User: Which surface does this minibinder cover on its target, a GTP binding protein from Yushanvirus?

Target sequence: MQEEFRIIIAGSRGFNVEQDFQFMCGWLDHLLRNKVAQGCRIIIICGKARGGDAAGETYAKLRGYDIEYYEPQWNIVTPDGKRVTNRRAGMERNEDMGRVANAAAVIWDGTSRGSEHMMRFMQREKKPVRVWRYLEGTLHSL

Starting binder: QDEEDERELARLPPEDQALIKRLARLMGFSPEQDKEPSPFGEKNEYRDALLFLFRAFKKRRAAQ

Co-folded model of the target and the binder:
Amino acid sequence: MQEEFRIIIAGSRGFNVEQDFQFMCGWLDHLLRNKVAQGCRIIIICGKARGGDAAGETYAKLRGYDIEYYEPQWNIVTPDGKRVTNRRAGMERNEDMGRVANAAAVIWDGTSRGSEHMMRFMQREKKPVRVWRYLEGTLHSL
Amino acid sequence: QDEEDERELARLPPEDQALIKRLARLMGFSPEQDKEPSPFGEKNEYRDALLFLFRAFKKRRAAQ
């Protein structure tokens, strides 16, 4: 059986500059290079959110990696049939992702609370985290 | 190849070396990562990140 490596790719809204997206792909390739060389099955753990999670999904499709999706359950139906809004759905989704993942790669704009929660959860679980503190246009300096 | 690129990186102007190191830090890499085995299975994680960025630097400058 092939060894599996589950990595969360999370954070940020997506890239407005094509070169920054290509750099994200290079950054992720770099992070994963030994696991790929070892023959691991790479599984991208994807939260179903707008922006940065979509970039990670696109990356997985471009590389042919498997994807496991984790959607927030914003509306819960109680056992007695009542609908209740779950205001913790995003955090619970992040925690579910963190429990199954081996590591996380987080693209963080410095302000997103969801991305901050994801990286803090992984840190508390003593699981590897790499955070790209992303500022649009910074890579133009190269 | 890596040794050649590493020497070439060391010959860049100091401001360009500082830029590459600053970008490495923004992308989650730090010199401390090379003191212990990486949980990503890397042996020279920071050093290899600098080379990754250096190669991107050369490619962009060659395209100008």
């Amino acid at each position: 059986m092939q060894e599996e490596f589950r990595i969360i790719i999370a954070g940020s809204r997506g890239f407005n500059v094509e070169q920054d997206f290509q750099f994200m792909c290079g950054w992720l390739d770099h992070l994963l290079r030994n696991k790929v060389a070892q023959g691991c099955r790479i599984i991208i753990i994807c939260g179903k959110a707008r922006g940065g999670d979509a970039a990670g999904e696109t990356y997985a499709k471009l590389r042919g990696y498997d994807i496991e999706y984790y959607e927030p359950q914003w509306n819960i139906v109680t056992p007695d049939g009542k609908r209740v809004t779950n205001r913790r759905a995003g955090m619970e989704r992040n925690e579910d992702m963190g429990r199954v993942a081996n590591a996380a790669a987080v693209i963080w704009d410095g302000t997103s609370r969801g991305s901050e929660h994801m990286m803090r959860f992984m840190q508390r679980e003593k699981k590897p985290v790499r955070v790209w503190r992303y500022l649009e246009g910074t890579l133009h300096s190269l | 190849q890596d040794e050649e690129d590493e020497r070439e990186l060391a010959r860049l102007p100091p401001e360009d070396q500082a830029l590459i190191k600053r970008l490495a830090r923004l992308m989650g890499f730090s010199p401390e990562q090379d003191k212990e085995p990486s949980p990503f299975g890397e042996k020279n994680e920071y050093r290899d990140a600098l080379l990754f960025l250096f190669r991107a630097f050369k490619k962009r400058r060659a395209a100008q």

Reply: It covers a target helix running from F23 to N34, the neighbouring strand around R130 to R133, and the chain's end around L139 and L142. All structures and outcomes here are computed, and none is confirmed by experiment. Each mutant is compared with the parent, the best design up to that point.

User: Binder F52 sits in a helix, against target G26 and W27. Is F52H predicted to improve or worsen binding?

Reply: To worsen it. Histidine keeps G26 but loses W27, and binder E42 loses its hydrogen bond to the target N34 backbone. A smaller, more polar ring probably covers this patch less well.

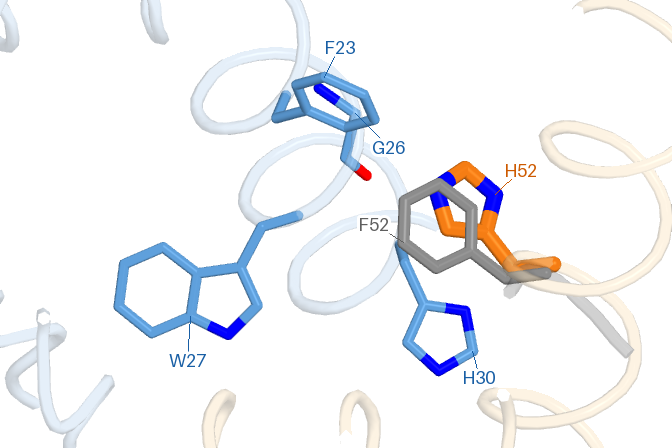
F52H near target F23, G26, W27 and H30, with the old side chain gray, the new one orange and target residues blue. Each close-up shows one of several predicted models, with close polar atoms joined by dashes; the text goes by what most predictions agree on, which may be fewer bonds.

User: Binder E45, in the same helix, forms a salt bridge with target R130. True or false: E45P and the parent should bind about equally?

Reply: False; the mutant is predicted to bind worse. Proline only grazes target H30 and R130. Binder E42 takes up a bridge to R130 but lets go of target N34. Losing the acid at 45 may be the cost.

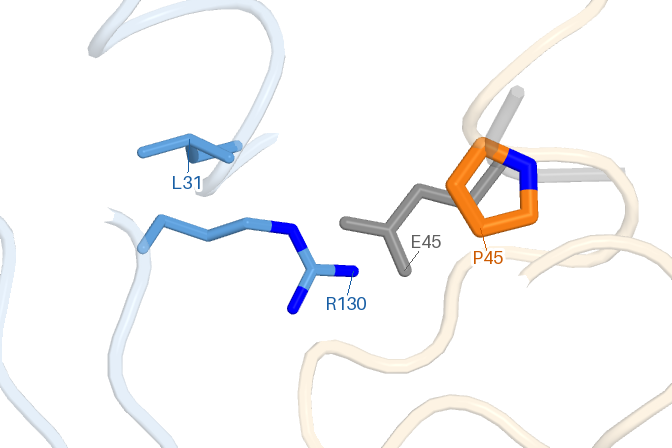
E45P beside target L31 and R130.

User: Could E45A, at that same bridging position, give a tighter hold?

Reply: No, a looser one is predicted. Alanine's backbone hydrogen-bonds to target H30, but its side chain cannot pair with R130, and binder E42 again leaves target N34. Since alanine suits helices, the missing carboxylate is a likelier shared cause than proline's rigidity.

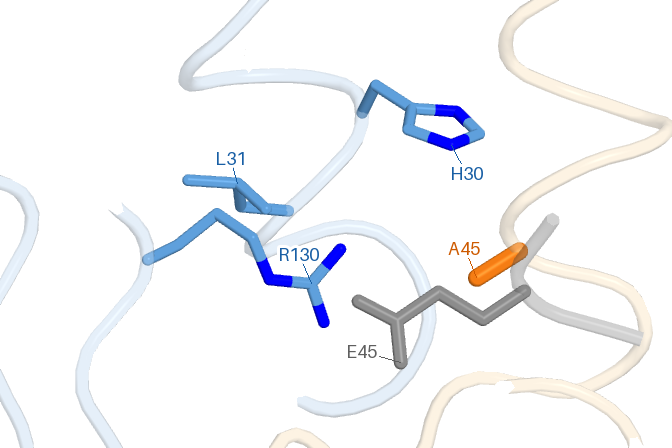
E45A with target H30, L31 and R130.

User: Further along that helix, binder F57 rests on target L142. Is binding enhanced by F57V?

Reply: Yes, enhanced in the prediction, so this becomes the parent. Valine reaches target F23 as well as L142. Binder M27 also gains F23 and binder L26 gains target L135, though a few other contacts go. The smaller hydrophobic side chain may let the binder settle closer to F23.

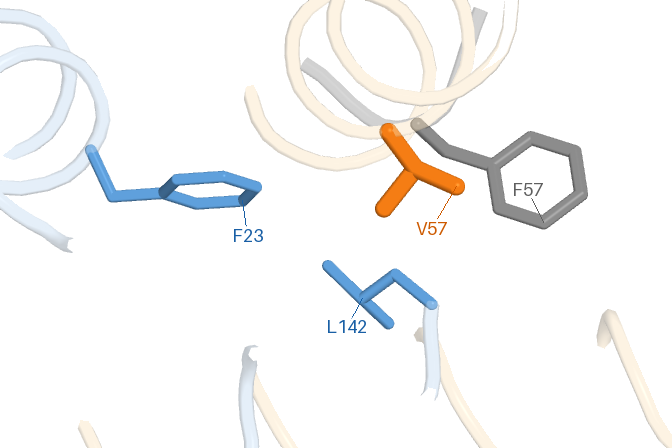
F57V near target F23 and L142, with the old binder laid onto the new pose.

User: Binder S38, in a loop, only brushes target R130. Does the binder attach better after S38D?

Reply: No, it is expected to attach about as before, and the parent stays. Aspartate does form a salt bridge with R130, but an exposed charge pair may barely repay the water it displaces.

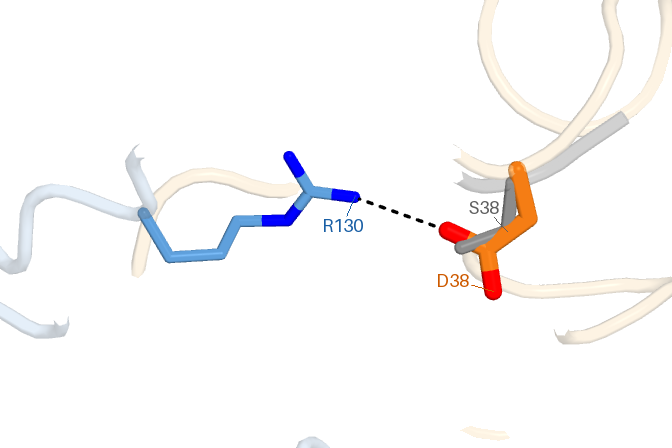
S38D beside target R130.

User: In the binder's helices, Q33 grazes target R130, while D48 lies against target R33 in a salt bridge. Do Q33E and D48S together improve or worsen binding?

Reply: They are predicted to worsen it. Binder E33 still only grazes R130, and S48 gives up target R33 for a faint touch on H30. The lost bridge is a plausible cause, but the mutations are not separated.

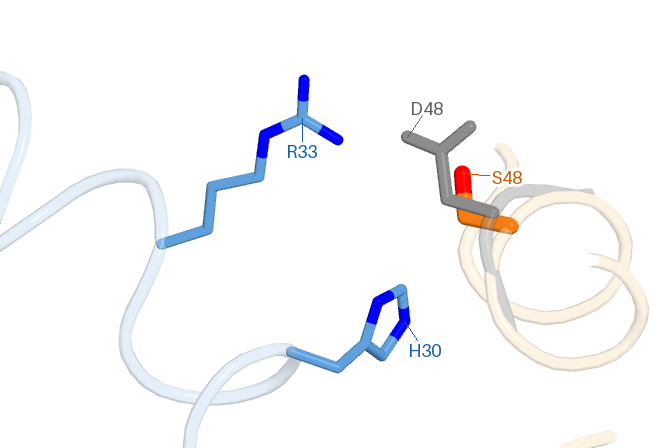
D48S with target H30 and R33.

User: Binder L23, in a helix, contacts target L139 and L142, and the terminal Q64 skims L142. True or false: the L23I and Q64M mutant binds about as well as the parent?

Reply: False; predicted binding is worse. Isoleucine keeps both leucines and adds target T138, while methionine finds no lasting contact. These contacts don't explain the drop, and either mutation could be responsible.

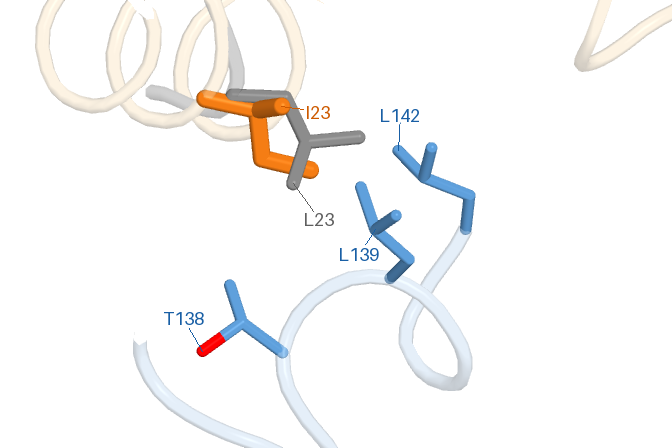
L23I among target T138, L139 and L142.

User: In the current parent, binder F52 covers target G26, W27 and H30. Could F52T tighten the hold?

Reply: No, the modelled hold is far looser. Threonine hardly reaches G26 and H30 and misses W27, while binder M27 and L53 both lose target F23. A short, polar side chain probably leaves a gap that unsettles its neighbours.

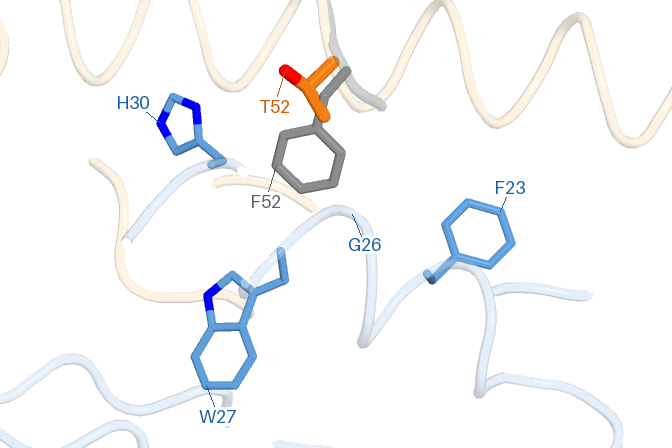
F52T facing target F23, G26, W27 and H30.

User: Binder E42, in a loop, lies against target R33 and N34 and makes a salt bridge with R33. Does E42I enhance binding?

Reply: No, predicted binding is essentially unaltered, so the parent stays. Isoleucine shifts onto target H30 and L31. Nonpolar contact apparently makes up for the lost charge pair.

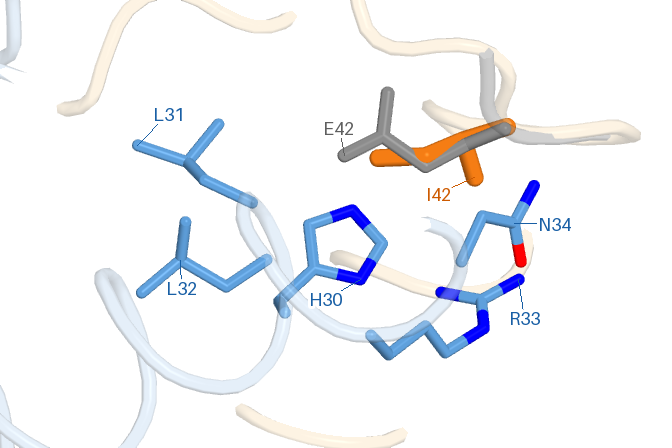
E42I beside the target stretch from H30 to N34.

User: And if that same glutamate by target R33 and N34 is mutated with E42N, does the binder attach better?

Reply: Yes, it is predicted to attach better, and E42N is carried forward. Asparagine hydrogen-bonds to the backbone of target H30, L31 and N34 and still touches R33. Binder F40 also gains target F5 and I7 while leaving V129. The short amide seems suited to backbone groups near the end of the target helix, offering hydrogen bond donors that glutamate and isoleucine side chains lack.

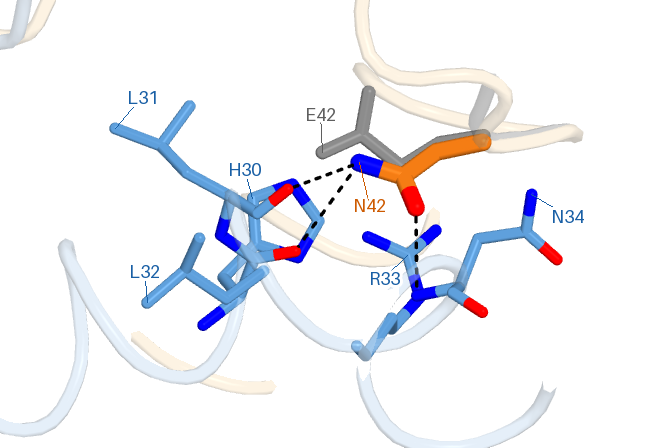
E42N beside the target stretch from H30 to N34.

User: Binder loop residue P39 touches target P128, and binder helix residue A56 touches target F23. Do P39E and A56L improve or worsen binding?

Reply: They improve it in the prediction, and both join the parent. Each keeps its partner, while binder E45 gains a hydrogen bond to target H30 and binder F40 loses target I7. Leucine may cover F23 more fully than alanine, but neither mutation can be credited alone.

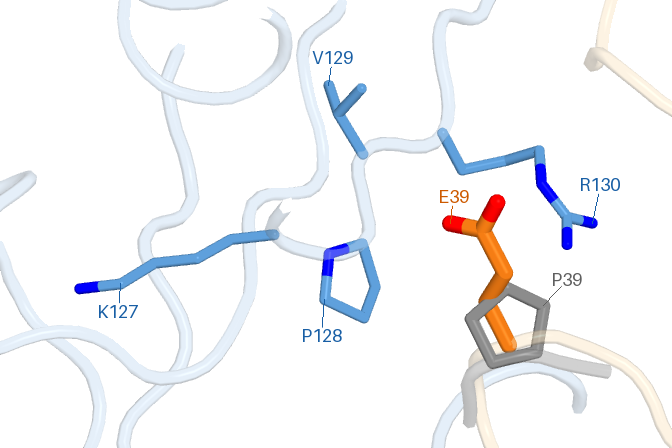
P39E alongside target K127, P128, V129 and R130.

User: Binder F52 still spans target G26, W27 and H30. True or false: F52K binds about as well as the parent?

Reply: False; it is computed to bind worse. Lysine hydrogen-bonds to H30 but abandons G26 and W27 and brings a positive charge near target R33. Binder M27 loses target F23, and binder E45 loses its side-chain links to H30 and R33. Repulsion probably adds to the loss of the ring.

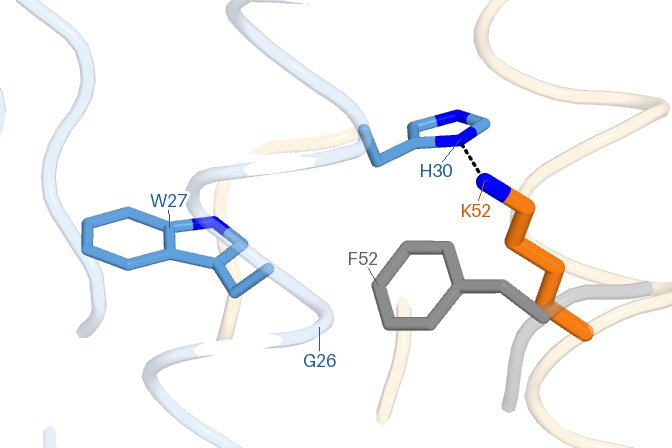
F52K with target G26, W27 and H30.

User: Binder K43, in the loop, hydrogen-bonds to target R33 through its backbone. Could K43R give a tighter hold?

Reply: No, the predicted hold stays similar, and lysine remains. Arginine makes the same backbone bond, which presumably depends little on the side chain.

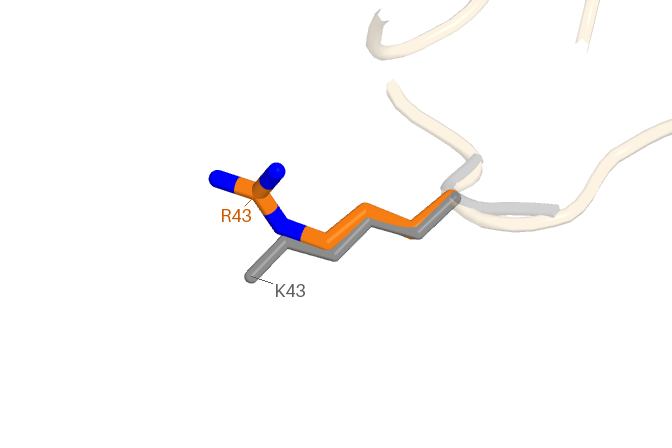
K43R, with no target residue close enough to be drawn.

User: Binder L19, in a helix, leans on target L142. Is binding enhanced by L19N?

Reply: No, it is essentially unaltered in the model, and the parent stays. Asparagine also touches L142, suggesting that this contact does not demand a hydrophobic side chain.

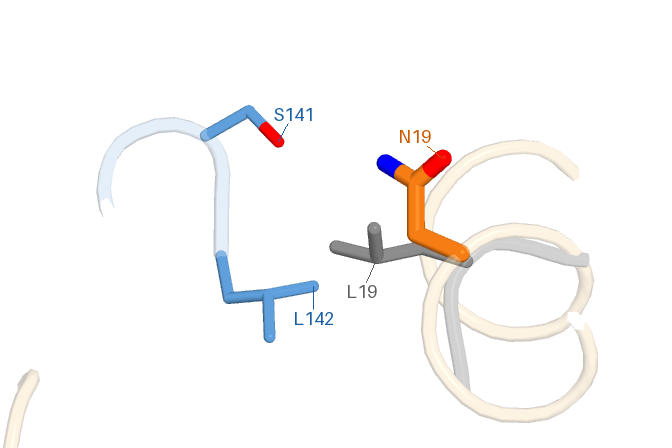
L19N near target S141 and L142.

User: Binder L26, in that helix too, touches target L135 and shares a backbone hydrogen bond with target R133. Does the binder attach better after L26E?

Reply: No, about as before by prediction, so leucine stays. The backbone bond survives, and glutamate trades L135 for hydrogen bonds to target T138. Binder R60 swaps its bond to the target L139 backbone for a salt bridge with target D20. Gains and losses seem to cancel.

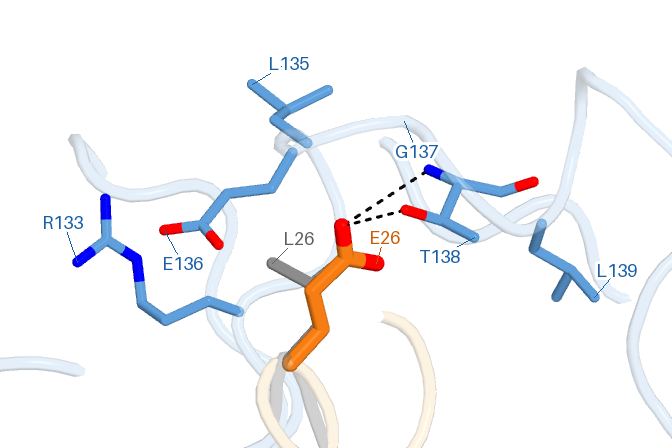
L26E near target R133, L135, T138 and L139.

User: Back at binder F52, over target G26, W27 and H30, does F52Y improve or worsen binding?

Reply: It worsens predicted binding greatly. Tyrosine keeps only G26. Binder M27 again loses target F23, and binder E45 its side-chain links to target H30 and R33. There may be no room for the hydroxyl. Every replacement tried here loses W27, which suggests a close fit for phenylalanine.

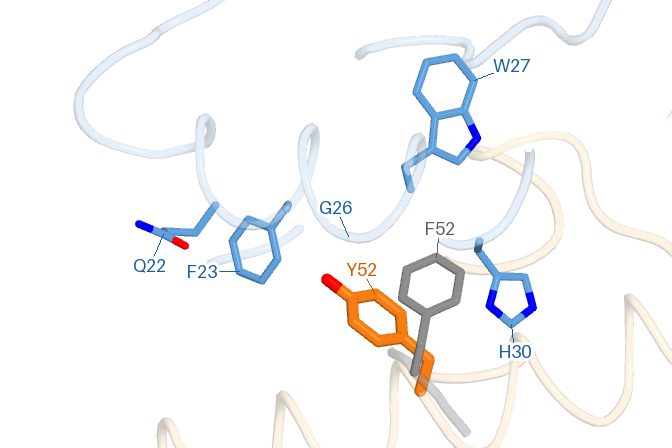
F52Y facing target Q22, F23, G26, W27 and H30.

User: Binder helix residue M27 nestles among target F23, W27 and W132, its backbone hydrogen-bonded to W27, and binder D48 pairs with target R33. True or false: M27A with D48N binds about as well as the parent?

Reply: False; predicted binding is far worse. Alanine keeps only the backbone bond, asparagine just skims target H30 and R33, and binder V57 loses target F23. Emptying an aromatic pocket and removing a salt bridge could both hurt, and their shares are unknown.

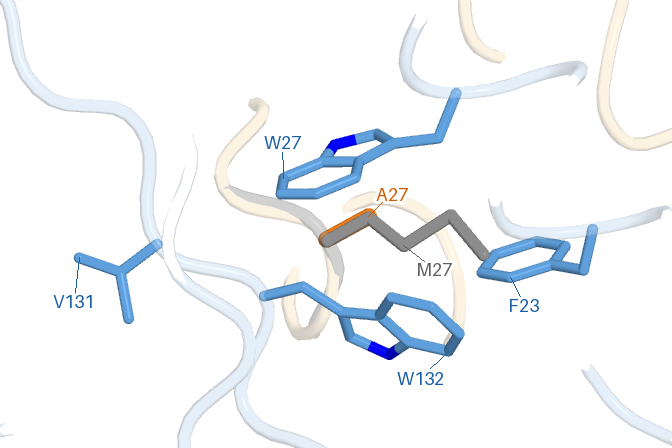
M27A among target F23, W27, V131 and W132.

User: Could D48E alone, at that salt bridge with target R33, tighten the hold?

Reply: No, the expected hold is similar, and aspartate stays. Glutamate lies against R33 without the salt bridge. The bridge itself may therefore be dispensable, provided contact with R33 or a nearby negative charge remains.

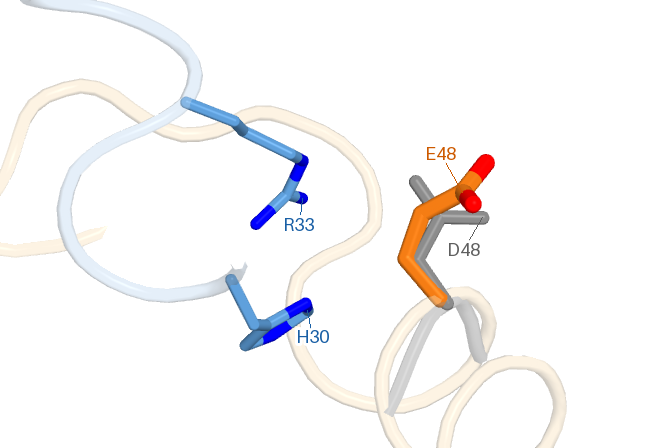
D48E beside target H30 and R33.

User: Which design is best overall, and what does this target want from a binder?

Reply: The best carries P39E, E42N, A56L and F57V, and is predicted to bind far better than the start, with a confidently modelled interface.

Final binder: QDEEDERELARLPPEDQALIKRLARLMGFSPEQDKEPSEFGNKNEYRDALLFLFRLVKKRRAAQ

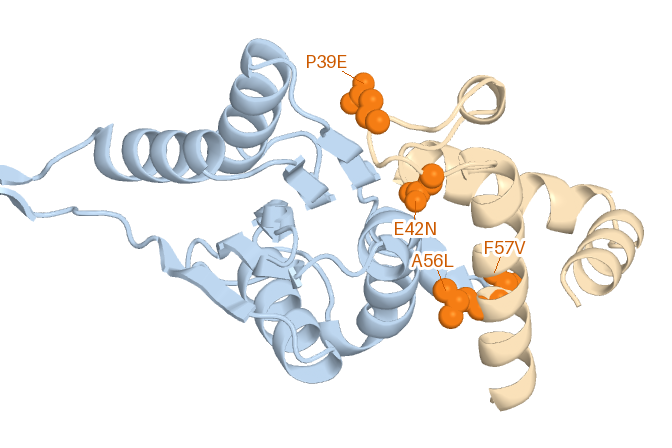
The final complex, with the target pale blue, the binder pale orange and side chains that differ from the start as orange spheres.

The predictions favor hydrophobic cover for target F23, G26, W27 and W132. That means phenylalanine at binder 52, valine over phenylalanine at 57, and probably methionine at 27 and leucine at 56, although those last two are only changed in pairs. Binder F29 and F40 add nonpolar contact around target L31, and the backbones of binder 26 and 28 bond to the target strand, but the need for these is untested.

Around target H30, R33, N34 and R130, the predictions favor asparagine at binder 42 to reach the backbone, glutamate at 45, and probably an acid at 48. Binder 19, 26, 38 and 43 tolerate the substitutions tried, and new polar contacts there bring no predicted gain. They argue against polar or charged replacements for F52, even tyrosine, against removing the acid at 45, and against shrinking M27 while neutralizing D48.